# Tuning a minibinder against a bacterial DUF1840 protein

The target was a bacterial DUF1840 domain-containing protein. Its binding site combined a strand and loop near the start of the chain with neighbouring helical surface, and an 86-residue minibinder lay against it mainly through helix 1. All structures and binding changes here were predicted by computer, not measured in the lab.

Target sequence: MVVTFSTKAYANITMMGDVAKDMLKIMGHSGTVPGAFQPRDLPSALSNLQQAVDSSKAAEQDPKEGEFKPGLSQRALPLINLLKAAIDANADVMWDGK

Starting binder: NMTARQLRRRYRKLIINVGAYFVSKPPDEPAIMRAAARAGRRLARAIGRGDAGAFRRALEEFREDEPDLEDAVELLLEELEEIMAQ

This is the structural model for those sequences.
């Protein structure tokens, strides 16, 4: 299963479903799909996700040459950018599964 | 006739989406991770040249390499078809 986050203000962000649910829980949501944040929910969602990313950077390992081992910061960065754009546009953020 | 610049603008959102998808993959499969890195480079090169055909072929090759991800790649191919139908 994959989950797509969407807002009028940014590109769609598609993730593996388990990763998307983990992101939602970090953002302060129950992790249910489908769902939405209203604009008033977005600042705390962004703050929670950014704080988790900042905390994880000290624990991330350097990838070996030829390996692609994304940590929380790489996985969350597209969603952080989506949340920032939605805040700036005062837009809803929605997600749905496929 | 689309220019390379027009294609890059229309595909920018798709590049972001593809990138997010690749970094969400499970970390425990090194062969899949190497295939994802190769696919990412091919996709970026196709977008830099404005070559929609090369971009489609890179997605189709990734689908063949990653059968467990077929549904997600089909979603991305559907988005590409909508862009190309404009």
């Amino acid at each position: 299963m994959v989950v797509t986050f969407s807002t009028k203000a940014y590109a769609n962000i598609t993730m593996m479903g388990d990763v998307a649910k983990d992101m939602l829980k970090i953002m302060g949501h129950s992790g249910t799909v489908p769902g939405a944040f209203q604009p008033r929910d977005l600042p705390s969602a962004l703050s929670n996700l950014q704080q988790a990313v900042d905390s994880s950077k000290a624990a991330e390992q350097d990838p070996k040459e030829g390996e692609f081992k994304p940590g929380l910061s790489q996985r969350a960065l597209p969603l952080i950018n989506l949340l920032k754009a939605a805040i700036d546009a005062n837009a809803d953020v929605m997600w749905d599964g496929k | 006739n689309m220019t390379a610049r027009q294609l890059r603008r229309r595909y920018r959102k798709l590049i972001i989406n593809v990138g997010a998808y690749f970094v969400s993959k499970p970390p425990d499969e090194p062969a899949i991770m190497r295939a994802a890195a190769r696919a990412g480079r091919r996709l970026a090169r196709a977008i830099g040249r404005g070559d929609a055909g090369a971009f489609r072929r890179a997605l189709e090759e990734f689908r063949e390499d990653e059968p467990d991800l077929e549904d997600a790649v089909e979603l991305l191919l559907e988005e590409l078809e909508e862009i190309m139908a404009q």

Each mutant added one substitution to the best design so far and was compared with that design.

## Helices 2 and 4, around the site

The first mutant, A31S, replaced a helix 2 alanine that had no lasting contact with the target. The model returned greatly improved binding, and A31S was carried forward. The serine made no steady contact either, although binder P26 now rested on target M16. An indirect effect on the preceding loop is possible, but the contacts did not explain so large a gain.

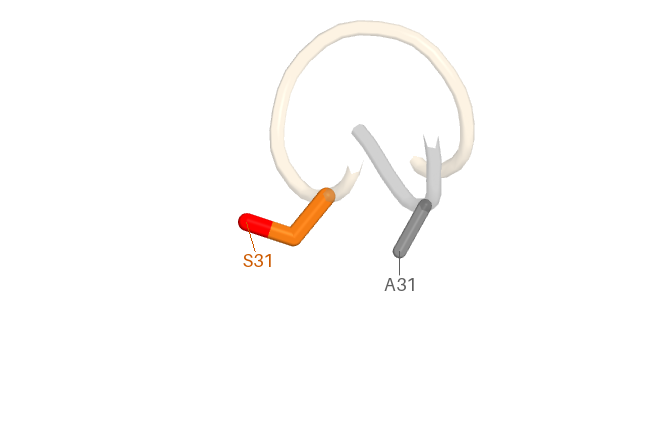
A31S, with no target residue near enough to draw; close-ups show the old side chain in gray, the new one in orange and target residues in blue. Throughout, dashed lines are the polar contacts of just the one model drawn; the text counts only contacts that most of the models share.

L69M changed a helix 4 leucine that lay against target M16. With it introduced, predicted binding declined, so leucine stayed. The methionine found no regular partner on the target. Its flexible, unbranched chain may have suited this spot less well than a branched one.

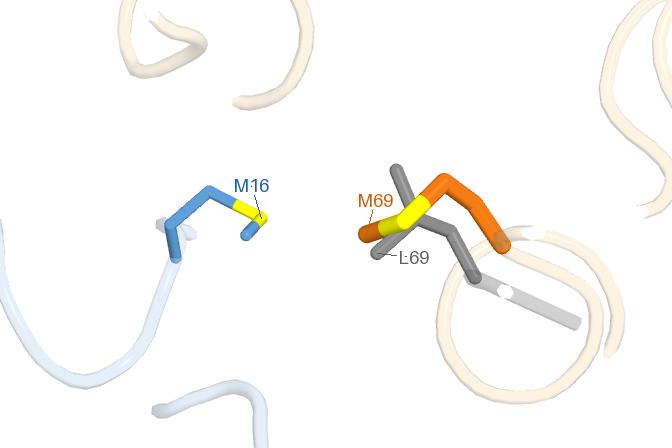
L69M beside target M16.

## Helix 1 and the loop that follows

A20V enlarged a helix 1 alanine nestled against target I13 and P78. Its effect was to reduce predicted binding sharply, and it was dropped. The model could no longer place the binder reliably. The likely reason is space: a methyl group fitted between those nonpolar residues, and valine's two extra carbons probably did not.

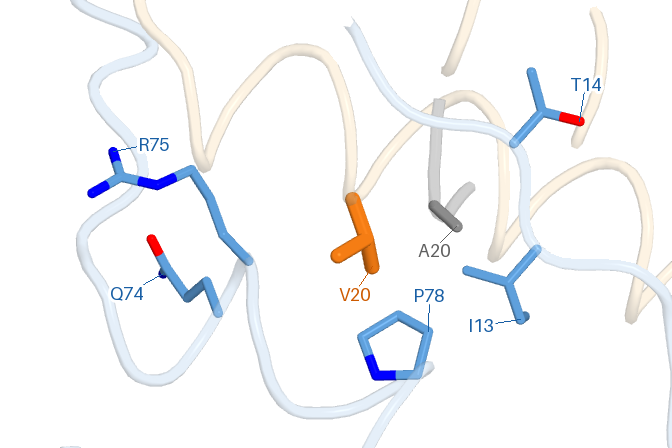
A20V, laid onto the earlier design's pose, with target I13, T14, Q74, R75 and P78.

S24T altered the serine one turn along, which touched target M15 and V19 and hydrogen-bonded to the backbone of target M16. This mutant was predicted to bind far more loosely and was set aside. No dependable complex emerged. Threonine keeps the hydroxyl, so its added methyl probably crowded the site or turned that hydroxyl away from its partner.

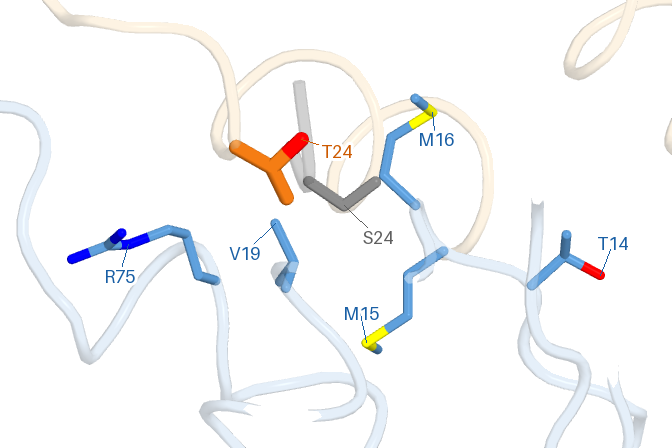
S24T among target T14, M15, M16, V19 and R75.

S24K put a long, positively charged side chain in place of the same serine. The result was a far looser binder in the prediction, and serine was retained. The binding geometry was again uncertain. Together, the two substitutions suggested a tight space where a small hydroxyl-bearing residue could reach the target backbone.

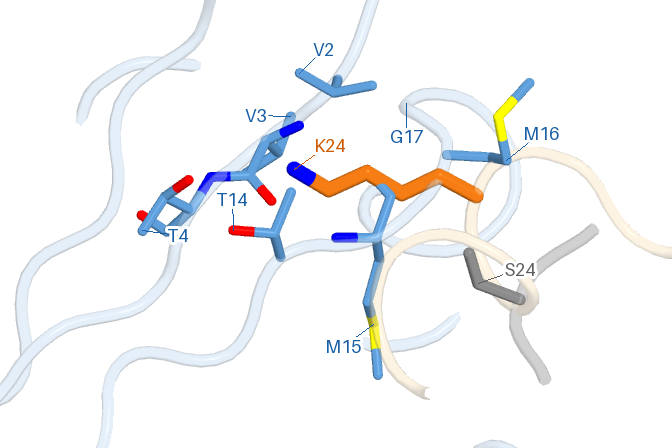
S24K, superimposed on the earlier pose, with target residues including T14, M15, M16 and G17.

N17E replaced a helix 1 asparagine that leaned on target N12 and hydrogen-bonded to both the backbone and side chain of target T14. The model reported severely impaired binding, so it was not kept. There was no trustworthy pose to inspect. Glutamate is longer, charged and unable to donate a side-chain hydrogen bond, any of which could have upset the pairing.

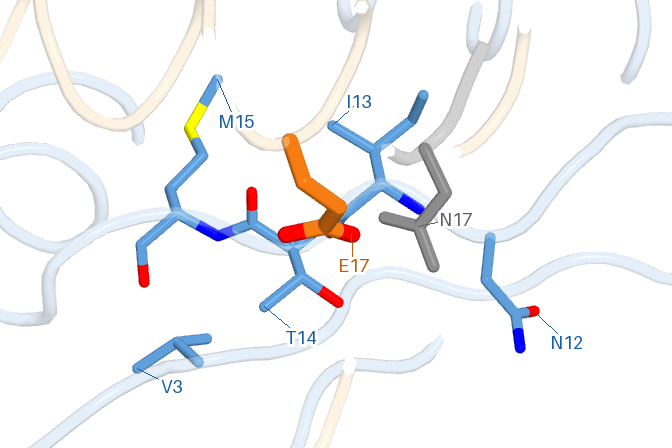
N17E, placed on the earlier pose, with target V3, N12, I13, T14 and M15.

N17Q preserved the amide that had bonded to target T14 but moved it out by one carbon. When it went into the best design so far, predicted binding fell steeply, and asparagine stayed. The model did not settle on a convincing arrangement. Having an amide was apparently insufficient, and its reach mattered too.

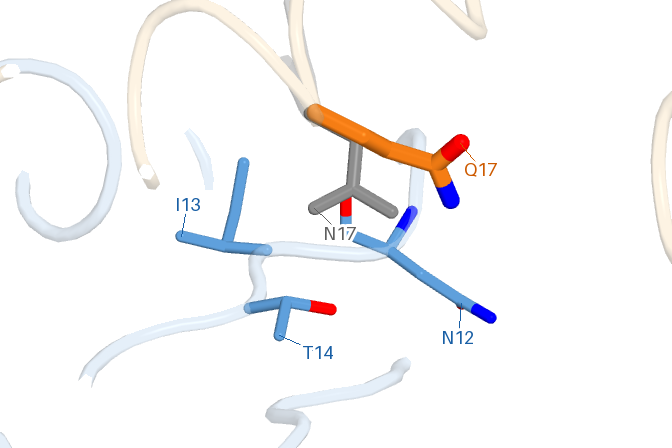
N17Q next to target N12, I13 and T14.

In the loop after helix 1, P27L exchanged a proline that touched target K69. The substitution reduced computed binding and was left behind. Leucine lay on target F68 instead, while binder N17 picked up target I13. Proline restricts the backbone, so a floppier loop may have cost more than the new contacts returned.

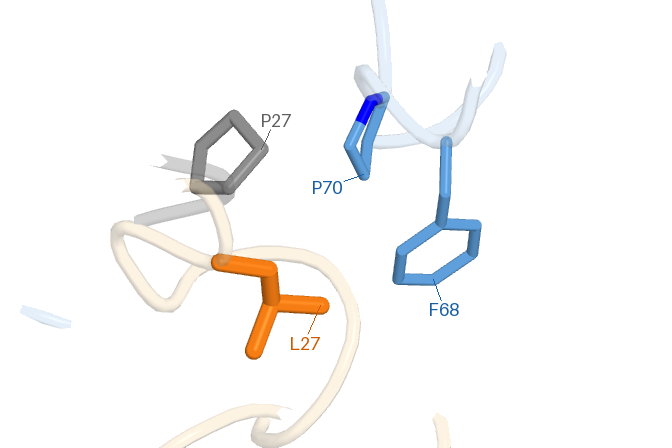
P27L with target F68 and P70, the old binder laid onto the new pose.

Back in helix 1, N17W swapped the asparagine bonded to target T14 for a bulky aromatic residue. This binder was expected to hold the target much more loosely and was discarded. Its position on the target could not be assigned with confidence. An indole ring presumably could not reproduce the small amide's close hydrogen bonding.

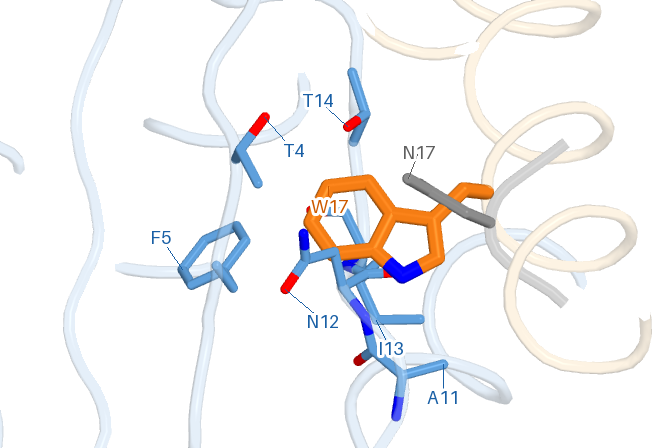
N17W, overlaid on the earlier pose, with target T4, F5 and A11 through T14.

V23S made a polar residue of the helix 1 valine that sat against target P70, Q74 and R75. The outcome was a weaker predicted binder, so valine remained. Serine only grazed those same residues. Valine's methyl groups probably filled the space against the proline ring and the carbon portions of its neighbours better.

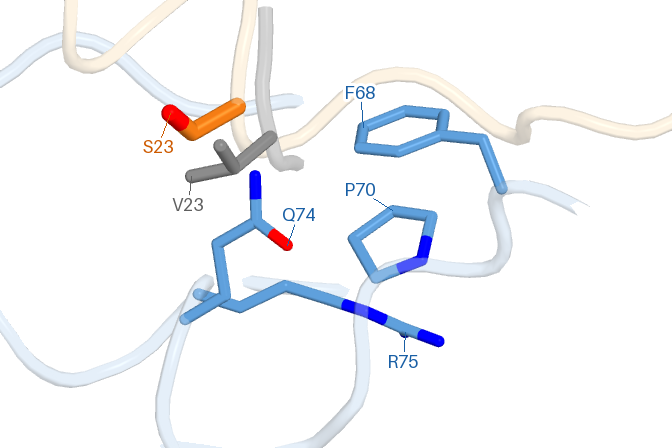
V23S facing target F68, P70, Q74 and R75.

## The end of helix 1, beside the target strand

Y21V trimmed a helix 1 tyrosine whose only steady contact was a backbone-to-backbone hydrogen bond with target T14. The model showed much stronger binding, and Y21V joined A31S in the best design so far.

Valine packed against target T14, though the backbone bond was no longer seen. Binder N17 gained target I13, and binder L75 gained target V2. Meanwhile, binder V23 lost target P70, and binder S24 lost both target V19 and its bond to the target M16 backbone. With contacts moving both ways, the cause was uncertain, but a smaller aliphatic side chain may have sat more comfortably against the strand than the ring.

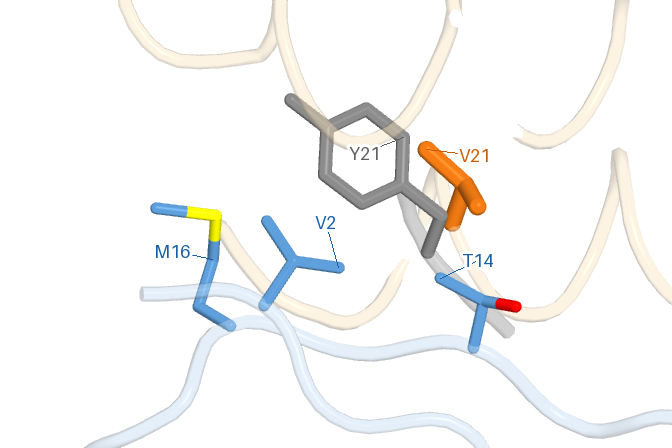
Y21V with target V2, T14 and M16.

K25L changed a lysine just past helix 1 that had no consistent target contact. Once it was added, modelled binding improved, and it too was carried forward. Leucine reached target M16, a plausible hydrophobic match for methionine. Binder V21 and S24 also recovered their hydrogen bonds to the backbones of target T14 and M16, respectively, and binder V23 regained target P70. The new packing may have helped seat the end of the helix.

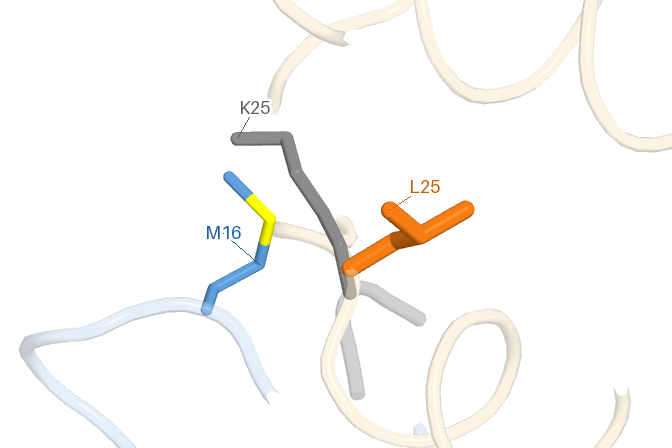
K25L alongside target M16.

## Helices 1 and 4 across the site

L75V shortened a helix 4 leucine that rested on target K98. It did essentially nothing to predicted binding and was not adopted. Valine kept that contact and added target T14, while binder N17 also packed against target T14 and binder D71 met target V2. Additional contacts did not automatically mean a better design.

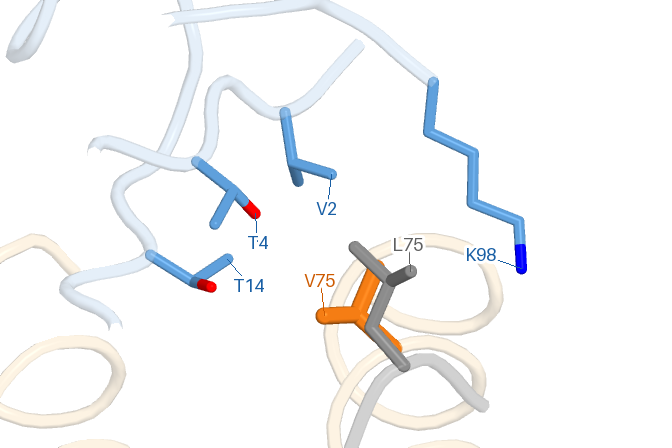
L75V near target V2, T4, T14 and K98.

N17K replaced the helix 1 asparagine, which by then touched target N12 and I13 as well as bonding to target T14. The mutant was modelled as binding far more weakly and was rejected. Lysine retained only target N12. Binder I16 also came off target Y10 and A11, and binder V21 lost its backbone bond to target T14, suggesting that the asparagine helped position its neighbours.

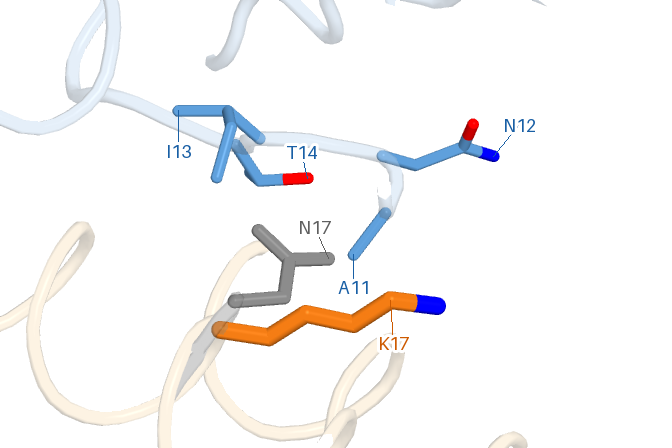
N17K with target A11, N12, I13 and T14.

K13H exchanged a helix 1 lysine lying against Y10 and A11 in the target loop. The resulting binder was predicted to be about as tight as the best design so far, which kept its lysine. Histidine touched the same residues, so this position seemed to need neither lysine's exact shape nor its full charge.

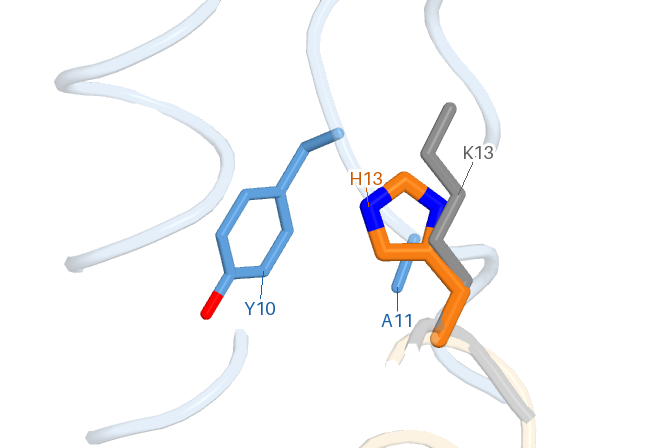
K13H beside target Y10 and A11.

V21L lengthened the helix 1 valine that packed on target T14 and shared a backbone hydrogen bond with it. The model indicated roughly unchanged binding, so valine stayed. Leucine preserved the bond but not the packing, binder A72 gained target V2, and binder N17 lost target I13. The earlier gain here therefore probably owed more to replacing tyrosine with a smaller aliphatic residue than to valine's particular contacts.

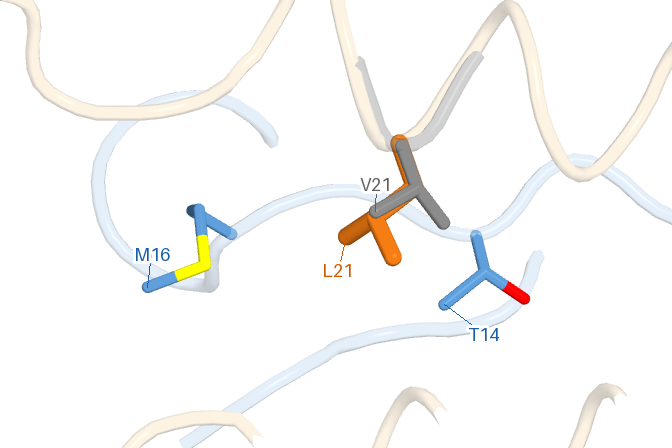
V21L next to target T14 and M16.

L69I moved the branch point of the helix 4 leucine that touched target M16. With this substitution, computed binding held steady, and the design was left as it was. Isoleucine had no persistent target contact, but binder D68 now touched target M1 and hydrogen-bonded to its backbone. That may have compensated, or the target M16 contact may have mattered little. Its loss alone could not explain the decline with L69M.

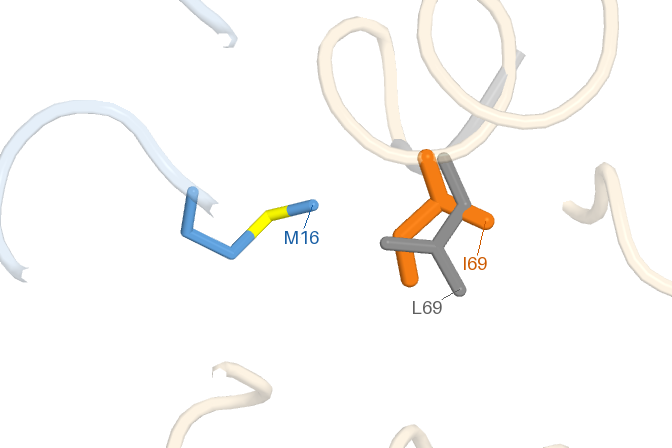
L69I with target M16.

N17V put a compact nonpolar residue in place of the asparagine that engaged target N12, I13 and T14. It cut predicted binding heavily and was not retained. Valine merely brushed target A11, N12 and I13. Binder I16 shifted from target Y10 and A11 to target P78, binder A20 lost target I13, and binder E79 reached target A11 and bonded to the target N12 backbone. The helix appeared to have slipped, suggesting that compactness could not replace the hydrogen bonds.

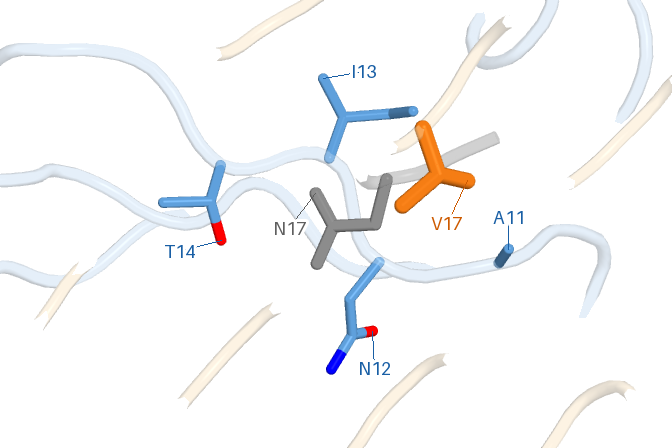
N17V among target A11, N12, I13 and T14.

## The whole interface

The best design overall carried A31S, Y21V and K25L. It was predicted to bind far better than the start, with a confidently modelled interface.

Final binder: NMTARQLRRRYRKLIINVGAVFVSLPPDEPSIMRAAARAGRRLARAIGRGDAGAFRRALEEFREDEPDLEDAVELLLEELEEIMAQ

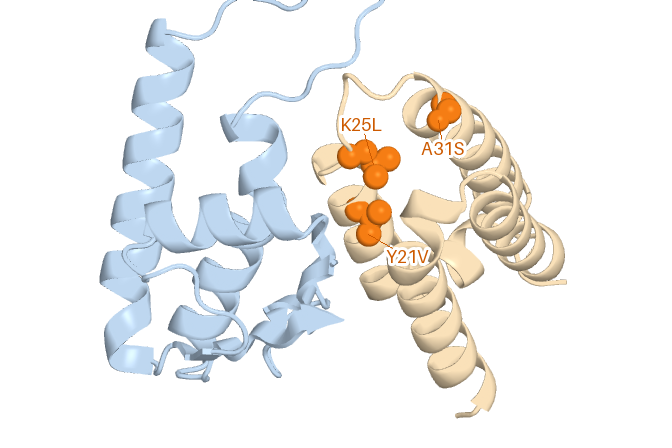
The final complex, with the target in pale blue, the binder in pale orange and side chains that differ from the start as orange spheres.

The predictions favored a closely fitted helix 1 along the target strand from I13 to M16. On the binder, that meant asparagine at 17 to hydrogen-bond with target T14, alanine at 20 against target I13 and P78, and serine at 24 to reach the target M16 backbone. Every replacement tried at those positions brought a large predicted loss.

Around that core, they favored valine or leucine over tyrosine at binder position 21, nonpolar valine at 23, leucine at 25 against target M16, and proline at 27. Serine at 31 helped for reasons the contacts left unclear. Binder positions 13 and 75 each tolerated the one alternative tried, and 69 accepted isoleucine but fared worse with methionine. By these predictions, the main things to avoid were extra bulk at 20 or 24, a small polar residue at 23, and any change to the length or hydrogen bonding of the side chain at 17.